The target was thioredoxin, from Metazoa: MVQLVTDAADLATKLTDAKEKLVIIDFFAKWCGPCKLMAPFIEELANEYPDVVMLKVDVDECEEAAIEYNIQSMPTFVFLKSKKEVVRFSGANKDKLKDNLLKHK

The starting design was a 73-residue minibinder: SIEERKRELYPSGMGILFRVLFHNTGGRPTVEEIRRLFEANREEIERTLGMSEEEFVELMLELSREERERRAQ

This is the structural model for those sequences.
Amino acid sequence: MVQLVTDAADLATKLTDAKEKLVIIDFFAKWCGPCKLMAPFIEELANEYPDVVMLKVDVDECEEAAIEYNIQSMPTFVFLKSKKEVVRFSGANKDKLKDNLLKHK
Amino acid sequence: SIEERKRELYPSGMGILFRVLFHNTGGRPTVEEIRRLFEANREEIERTLGMSEEEFVELMLELSREERERRAQ
């Protein structure tokens, strides 16, 4: 299941709890149409790959995280392993999301 | 007007675009940086705010100036 991050401290805790697992952060906004289109697909991936940690951050509710990661458009997907960013991309691209998940899991 | 656009920006939830822009440009975004931000969010800005690129550039420059002045006080 995709986990909603509530604030910057919660994000830090969730990244620590992920250990060595691949973490994918979906930075989204409620006003973002493409984000809404991606949401069901992201839930499907989370169910299909339970050893991947799927997080979502509402940029309006968690401004500190959006600023820290320099999020300039939504959705932006940030991929981390052991708290280190390995790749990121913006835009509602299902193939790119799945391809990067498979590559880095 | 600028004041009208400001009143539309914050209820829309898109104020985060200004906050990230302001922070990551040291409070002095260039027109080019603002245009890139607009292009990255064109469909949402046009749909939600009804702003053209030029209107968005004007708004972002004005908000940046206002925030710099506020911080100087």

Every structure and binding outcome here was computed, and none was measured.

The first round tried E44K in the binder's third helix, where Glu44 lay against the target's Trp31 and hydrogen-bonded to the backbone of its Gly33. The swap was expected to weaken binding greatly, so the starting design remained the parent sequence, the best design so far. The variant could not be placed reliably on the target. My inference was that a positive charge suited this spot poorly.

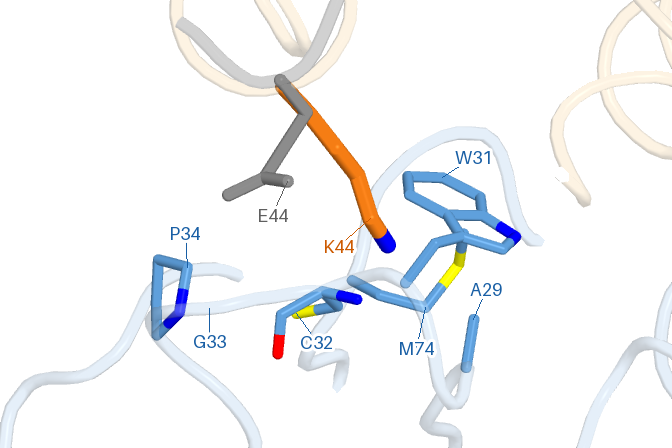
E44K is laid onto the earlier design's pose, with the old side chain gray, the new one orange, and target residues including Trp31 and Gly33 blue. The close-ups each come from a single predicted structure, whose polar contacts are dashed; some don't hold up in repeat predictions, and the text doesn't count them.

Round two made N24R in the second helix, where the binder's Asn24 touched and hydrogen-bonded to the target's Asn70. According to the prediction, the variant bound worse than the parent sequence. No trustworthy pose emerged, but a long, charged arginine plausibly could not reproduce the bond made by a short, neutral amide.

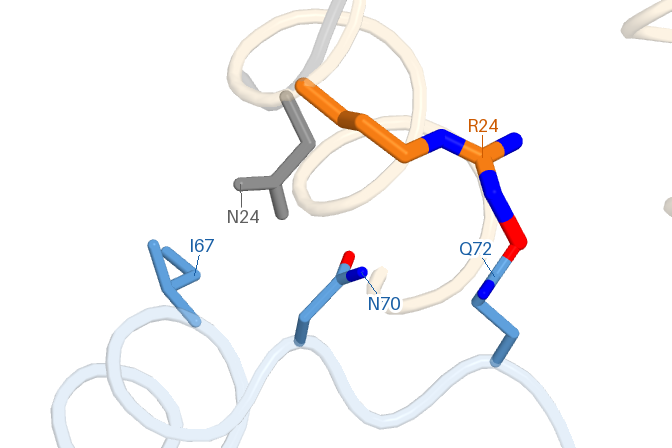
N24R is shown with the target's Ile67, Asn70 and Gln72.

Round three brought I34M, at a third-helix position with no stable target contact. With this swap, predicted binding was far better, and the variant became the parent sequence. Met34 made no lasting contact either, but the binder's Asn24 gained a hydrogen bond to the backbone of target Ile67, while binder Ile16 lost touch with target Ala66. The flexible methionine may have let the binder's helices settle differently, adjusting the interface indirectly.

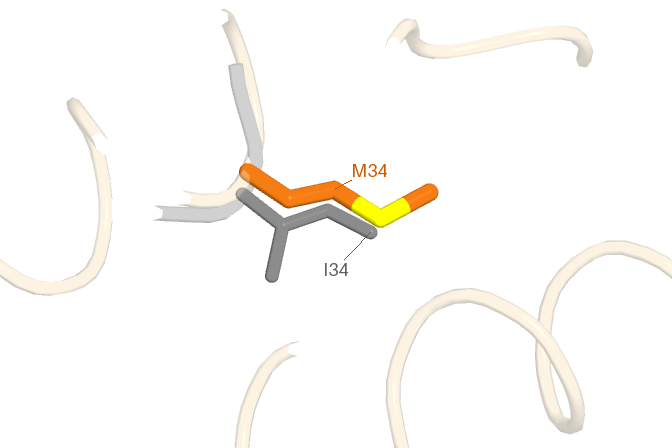
I34M is shown with no target residue close enough to draw.

Round four tested I16H, replacing a second-helix isoleucine that rested against Val59 and Glu63 of the target. The calculation placed it far below the parent sequence and gave no dependable pose. A flat, polar ring was probably a poor substitute for a branched hydrocarbon against the target's valine.

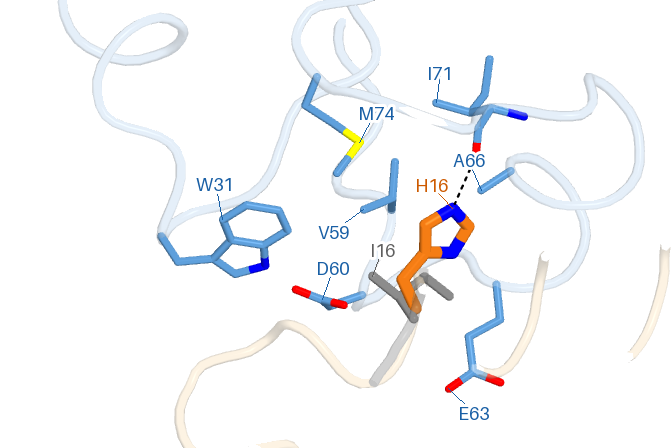
I16H appears among target residues including Val59, Glu63 and Ala66.

Round five made G13M in a binder loop, where the glycine's backbone hydrogen-bonded to the target's Trp31. On the prediction, I'd call this one a loser for binding. Met13 now leaned on Trp31, but the hydrogen bond was gone, as was the contact between the binder's Met14 and that ring. Glycine allows backbone shapes that other residues resist, and the loop may have depended on one.

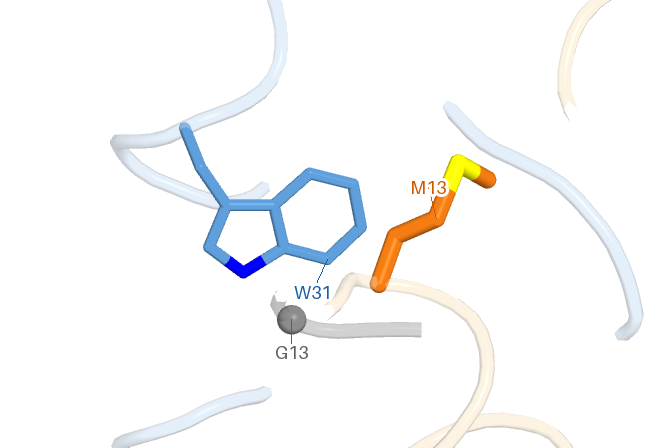
G13M is shown beside target Trp31, with the old binder laid onto the new pose.

Round six combined two swaps, E8I/E44Q. The binder's Glu8, in the first helix, had no regular target contact, while its Glu44 lay against target Trp31. Of the parent sequence and the variant, the better predicted binder was the variant, and both swaps were carried forward. Ile8 stayed off the interface and Gln44 kept the tryptophan contact. Shedding negative charge may have helped, but the contacts offered no explanation, and neither swap could be credited alone.

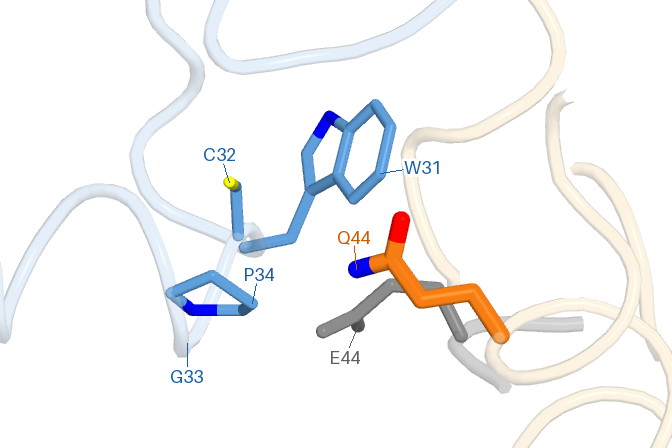
E44Q is shown with target residues Trp31 through Pro34.

Round seven tried L37H, where the binder's third-helix leucine sat against the target's Gln72. This was expected to weaken binding severely. With no reliable placement to inspect, I could only infer that leucine supplied a nonpolar surface, for the glutamine or for the binder's own core, that histidine could not.

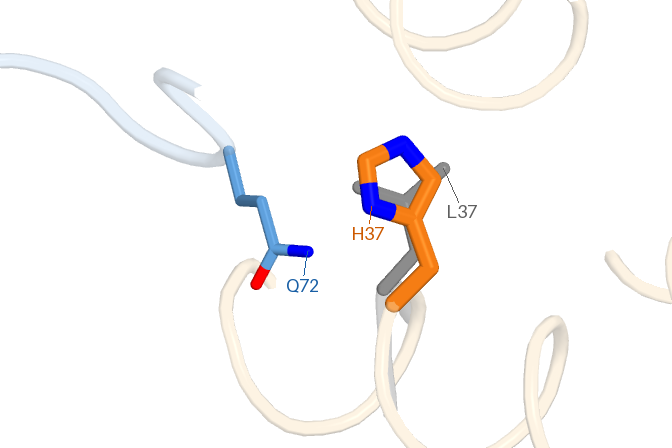
L37H appears next to the target's Gln72.

Round eight made Q44I, replacing the binder glutamine that touched target Trp31. According to the prediction, the variant bound about as well as the parent sequence, which was retained. Ile44 met the same ring, suggesting that this contact did not require an amide.

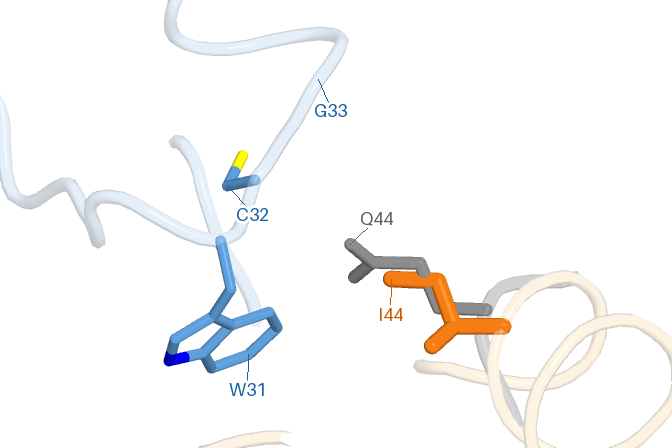
Q44I is shown with the target's Trp31, Cys32 and Gly33.

Round nine introduced R19D in the second helix, where Arg19 lay along the target's Glu63 and formed a salt bridge with it. With this swap, modelled binding was poorer. Asp19 put a negative charge near Glu63, and turning attraction into repulsion was the likely cost. Elsewhere, binder Ile16 regained contact with target Ala66, and binder Asn24 no longer nestled against target Ile67.

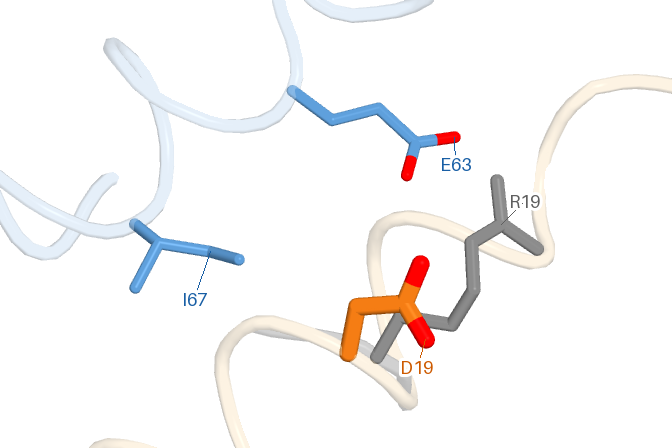
R19D is shown with Glu63 and Ile67 of the target.

Round ten tested N24Y. The binder's Asn24 touched the target's Ile67 and Asn70, hydrogen-bonding to Asn70 and to the Ile67 backbone. The computed ranking put the variant far below the parent sequence. Tyr24 still touched both residues, kept the backbone bond and added another to the backbone of target Glu68. However, the bond to Asn70 disappeared, and binder Val20 lost target Ala66. The bulky ring probably disturbed the seating of the helix by more than a new bond could repay.

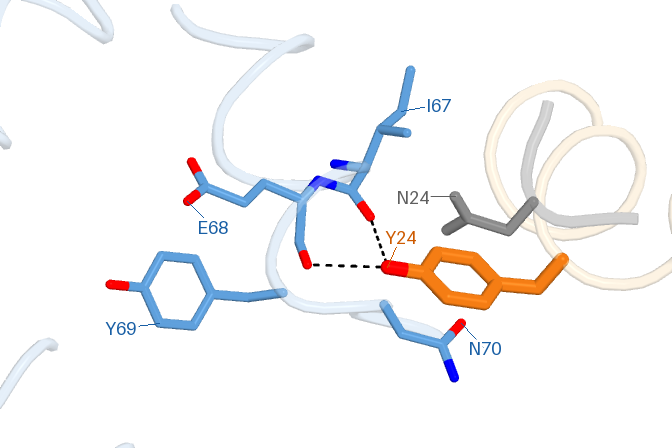
N24Y appears with target residues Ile67 through Asn70.

Round eleven made A40T, at a third-helix alanine that only grazed the target's Gln72 and Ser73. I'd call it a loser in terms of predicted binding. Thr40 brushed the same pair just as lightly, so the contacts did not explain the drop. One possibility was that threonine, which branches close to the backbone, supported the helix less well than alanine.

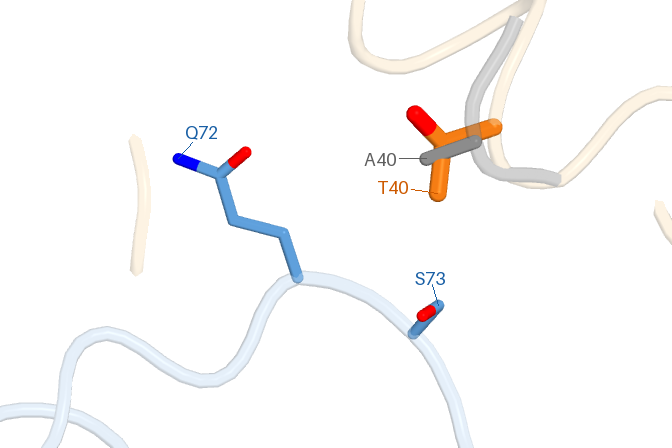
A40T is shown beside the target's Gln72 and Ser73.

Round twelve brought I16V/N24F. The binder's Ile16 had contacted target Val59 and Glu63, and its Asn24 had touched and hydrogen-bonded to target Ile67 and Asn70. Of the two designs, the better predicted binder was the parent sequence, by a wide margin. Val16 reached only Val59, while Phe24 touched only Asn70 and made neither hydrogen bond. The shorter reach of valine and the loss of the amide could both have hurt, and their shares could not be separated.

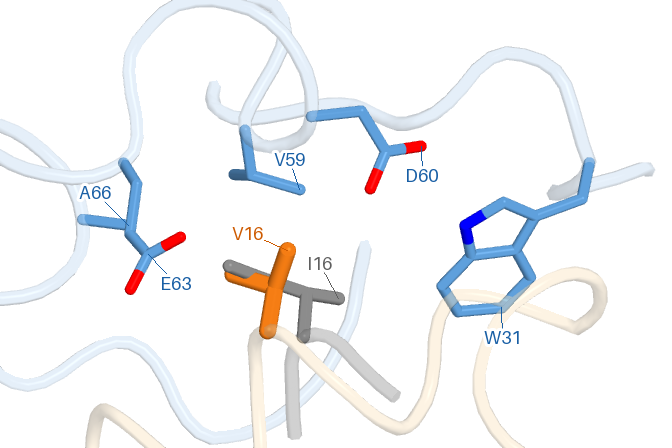
I16V is shown among target residues including Val59 and Glu63.

Round thirteen tried V20L, where the binder's second-helix valine fitted against the target's Ala66, Ile67 and Asn70. The swap was expected to weaken binding sharply. Leu20 kept the first two contacts but lost Asn70, and binder Asn24 lost both its packing and its hydrogen bond with Ile67. Meanwhile, the binder's Ile16 and Leu17 came against target Trp31. I read this as a snug site where a slightly longer side chain shifted the whole helix.

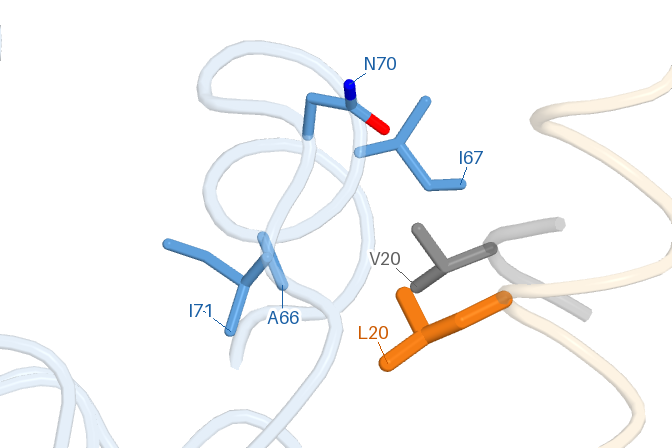
V20L appears with the target's Ala66, Ile67, Asn70 and Ile71.

Round fourteen made Q44H, at the binder glutamine resting on target Trp31. According to the prediction, this variant bound worse than the parent sequence. His44 still met the tryptophan, and binder Leu17 gained contact with target Met74, so the contacts gave no clear reason for the decline.

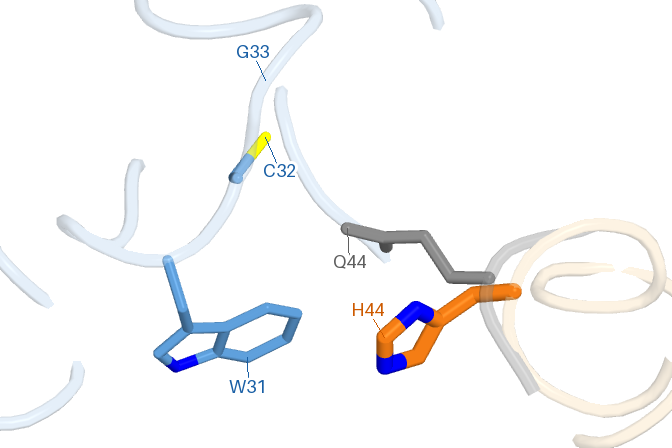
Q44H is shown near Trp31, Cys32 and Gly33 of the target.

Round fifteen tested L17R/N24E in the second helix. Leu17 had lightly brushed the target's Gln72 and Met74, while Asn24 held its hydrogen bonds to target Ile67 and Asn70. With both swaps, binding was predicted to be much poorer, and no convincing pose was found. Arginine may have forced a charge into a partly buried spot, and a charged glutamate side chain cannot donate hydrogen bonds as asparagine does. Either could have been responsible.

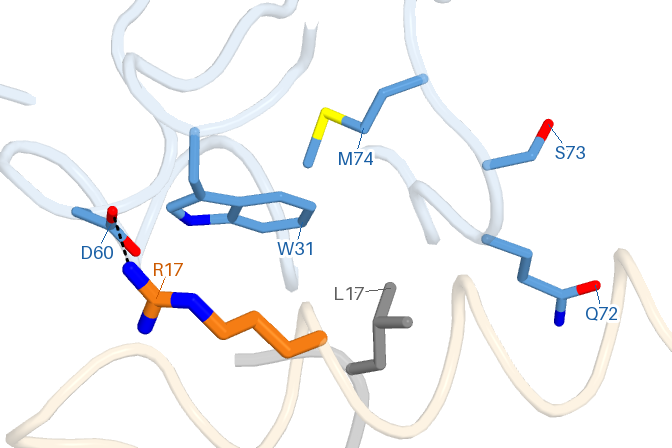
L17R is shown among target residues including Gln72, Ser73 and Met74.

Round sixteen introduced S12F/A40I. The binder's Ser12, in the first helix, skimmed target Trp31, and its Ala40 skimmed target Gln72 and Ser73. The calculation placed the pair far below the parent sequence. Ile40 now pressed against Gln72 and Phe12 remained at the fringe of Trp31, but the binder lost both the Gly13 hydrogen bond and the Met14 contact with that tryptophan. Phenylalanine may have displaced the neighbouring loop, or the branched isoleucine may have strained its helix; this round could not tell them apart.

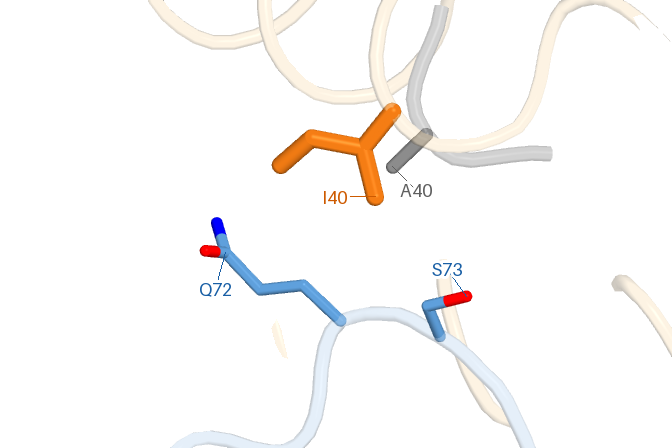
A40I appears beside the target's Gln72 and Ser73.

Round seventeen made L9F, at a first-helix position with no persistent target contact. I'd call it a predicted winner for binding, and it became the parent sequence. Phe9 also stayed off the target, but binder Leu17 now settled against target Met74. The larger ring may have firmed up the binder's internal packing. Since the Met74 contact had also appeared with Q44H, it was unlikely to be the whole explanation.

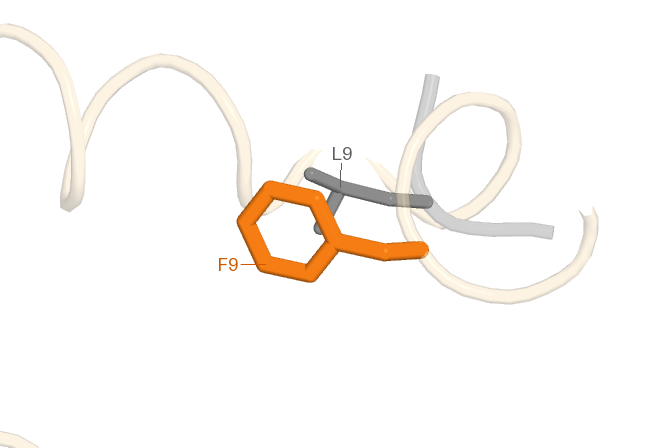
L9F is shown with no target residue near enough to draw.

Round eighteen tried I8R/Q44F. The binder's Ile8 had no consistent partner on the target, and its Gln44 lay against target Trp31. Of the parent sequence and the variant, neither was the clearly better predicted binder, so the parent stayed. Neither Arg8 nor Phe44 held a stable target contact. Packing from position 44 may therefore have been dispensable, although the two swaps could have offset each other.

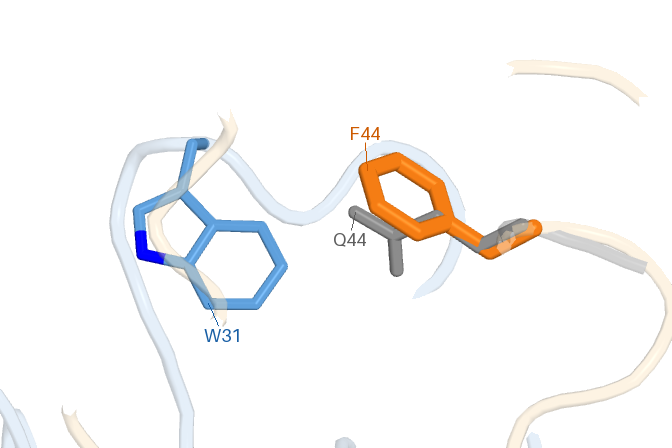
Q44F is shown with the target's Trp31.

The best design overall came from round seventeen. It carried E8I/L9F/I34M/E44Q, had a confidently modelled interface, and was predicted to bind far better than the start.

Its sequence was: SIEERKRIFYPSGMGILFRVLFHNTGGRPTVEEMRRLFEANREQIERTLGMSEEEFVELMLELSREERERRAQ

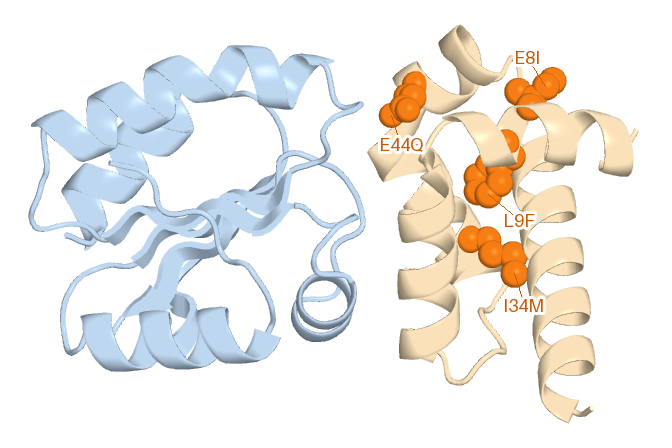
The whole final complex is shown with the target pale blue, the binder pale orange, and the side chains changed by E8I/L9F/I34M/E44Q as orange spheres.

So what did this target want from a binder? The predictions favored a closely fitted second helix, with aliphatic side chains of the original size: Ile16 against the target's Val59 and Glu63, and Val20 against its Ala66, Ile67 and Asn70. They favored a positive charge at binder position 19, facing target Glu63, and a small amide at 24, bonding to target Asn70 and the Ile67 backbone. At the target's Trp31, they favored a glycine at binder position 13, with Met14 lying against the ring. The binder's nonpolar Leu17 and Leu37 met the target loop from Gln72 to Met74. Its Asn41 bonded to that loop and its His23 touched target Ile67, though neither was varied.

The predictions argued against extra bulk at binder positions 20 and 24, histidine at 16 or 37, an acid at 19, and probably branching at 40. Position 44 accepted glutamine or isoleucine, but fared worse with lysine or histidine. Every predicted gain included a change to a hydrophobic residue outside the direct contacts, so the favored approach was to preserve the fitted interface and explore the positions that might support it.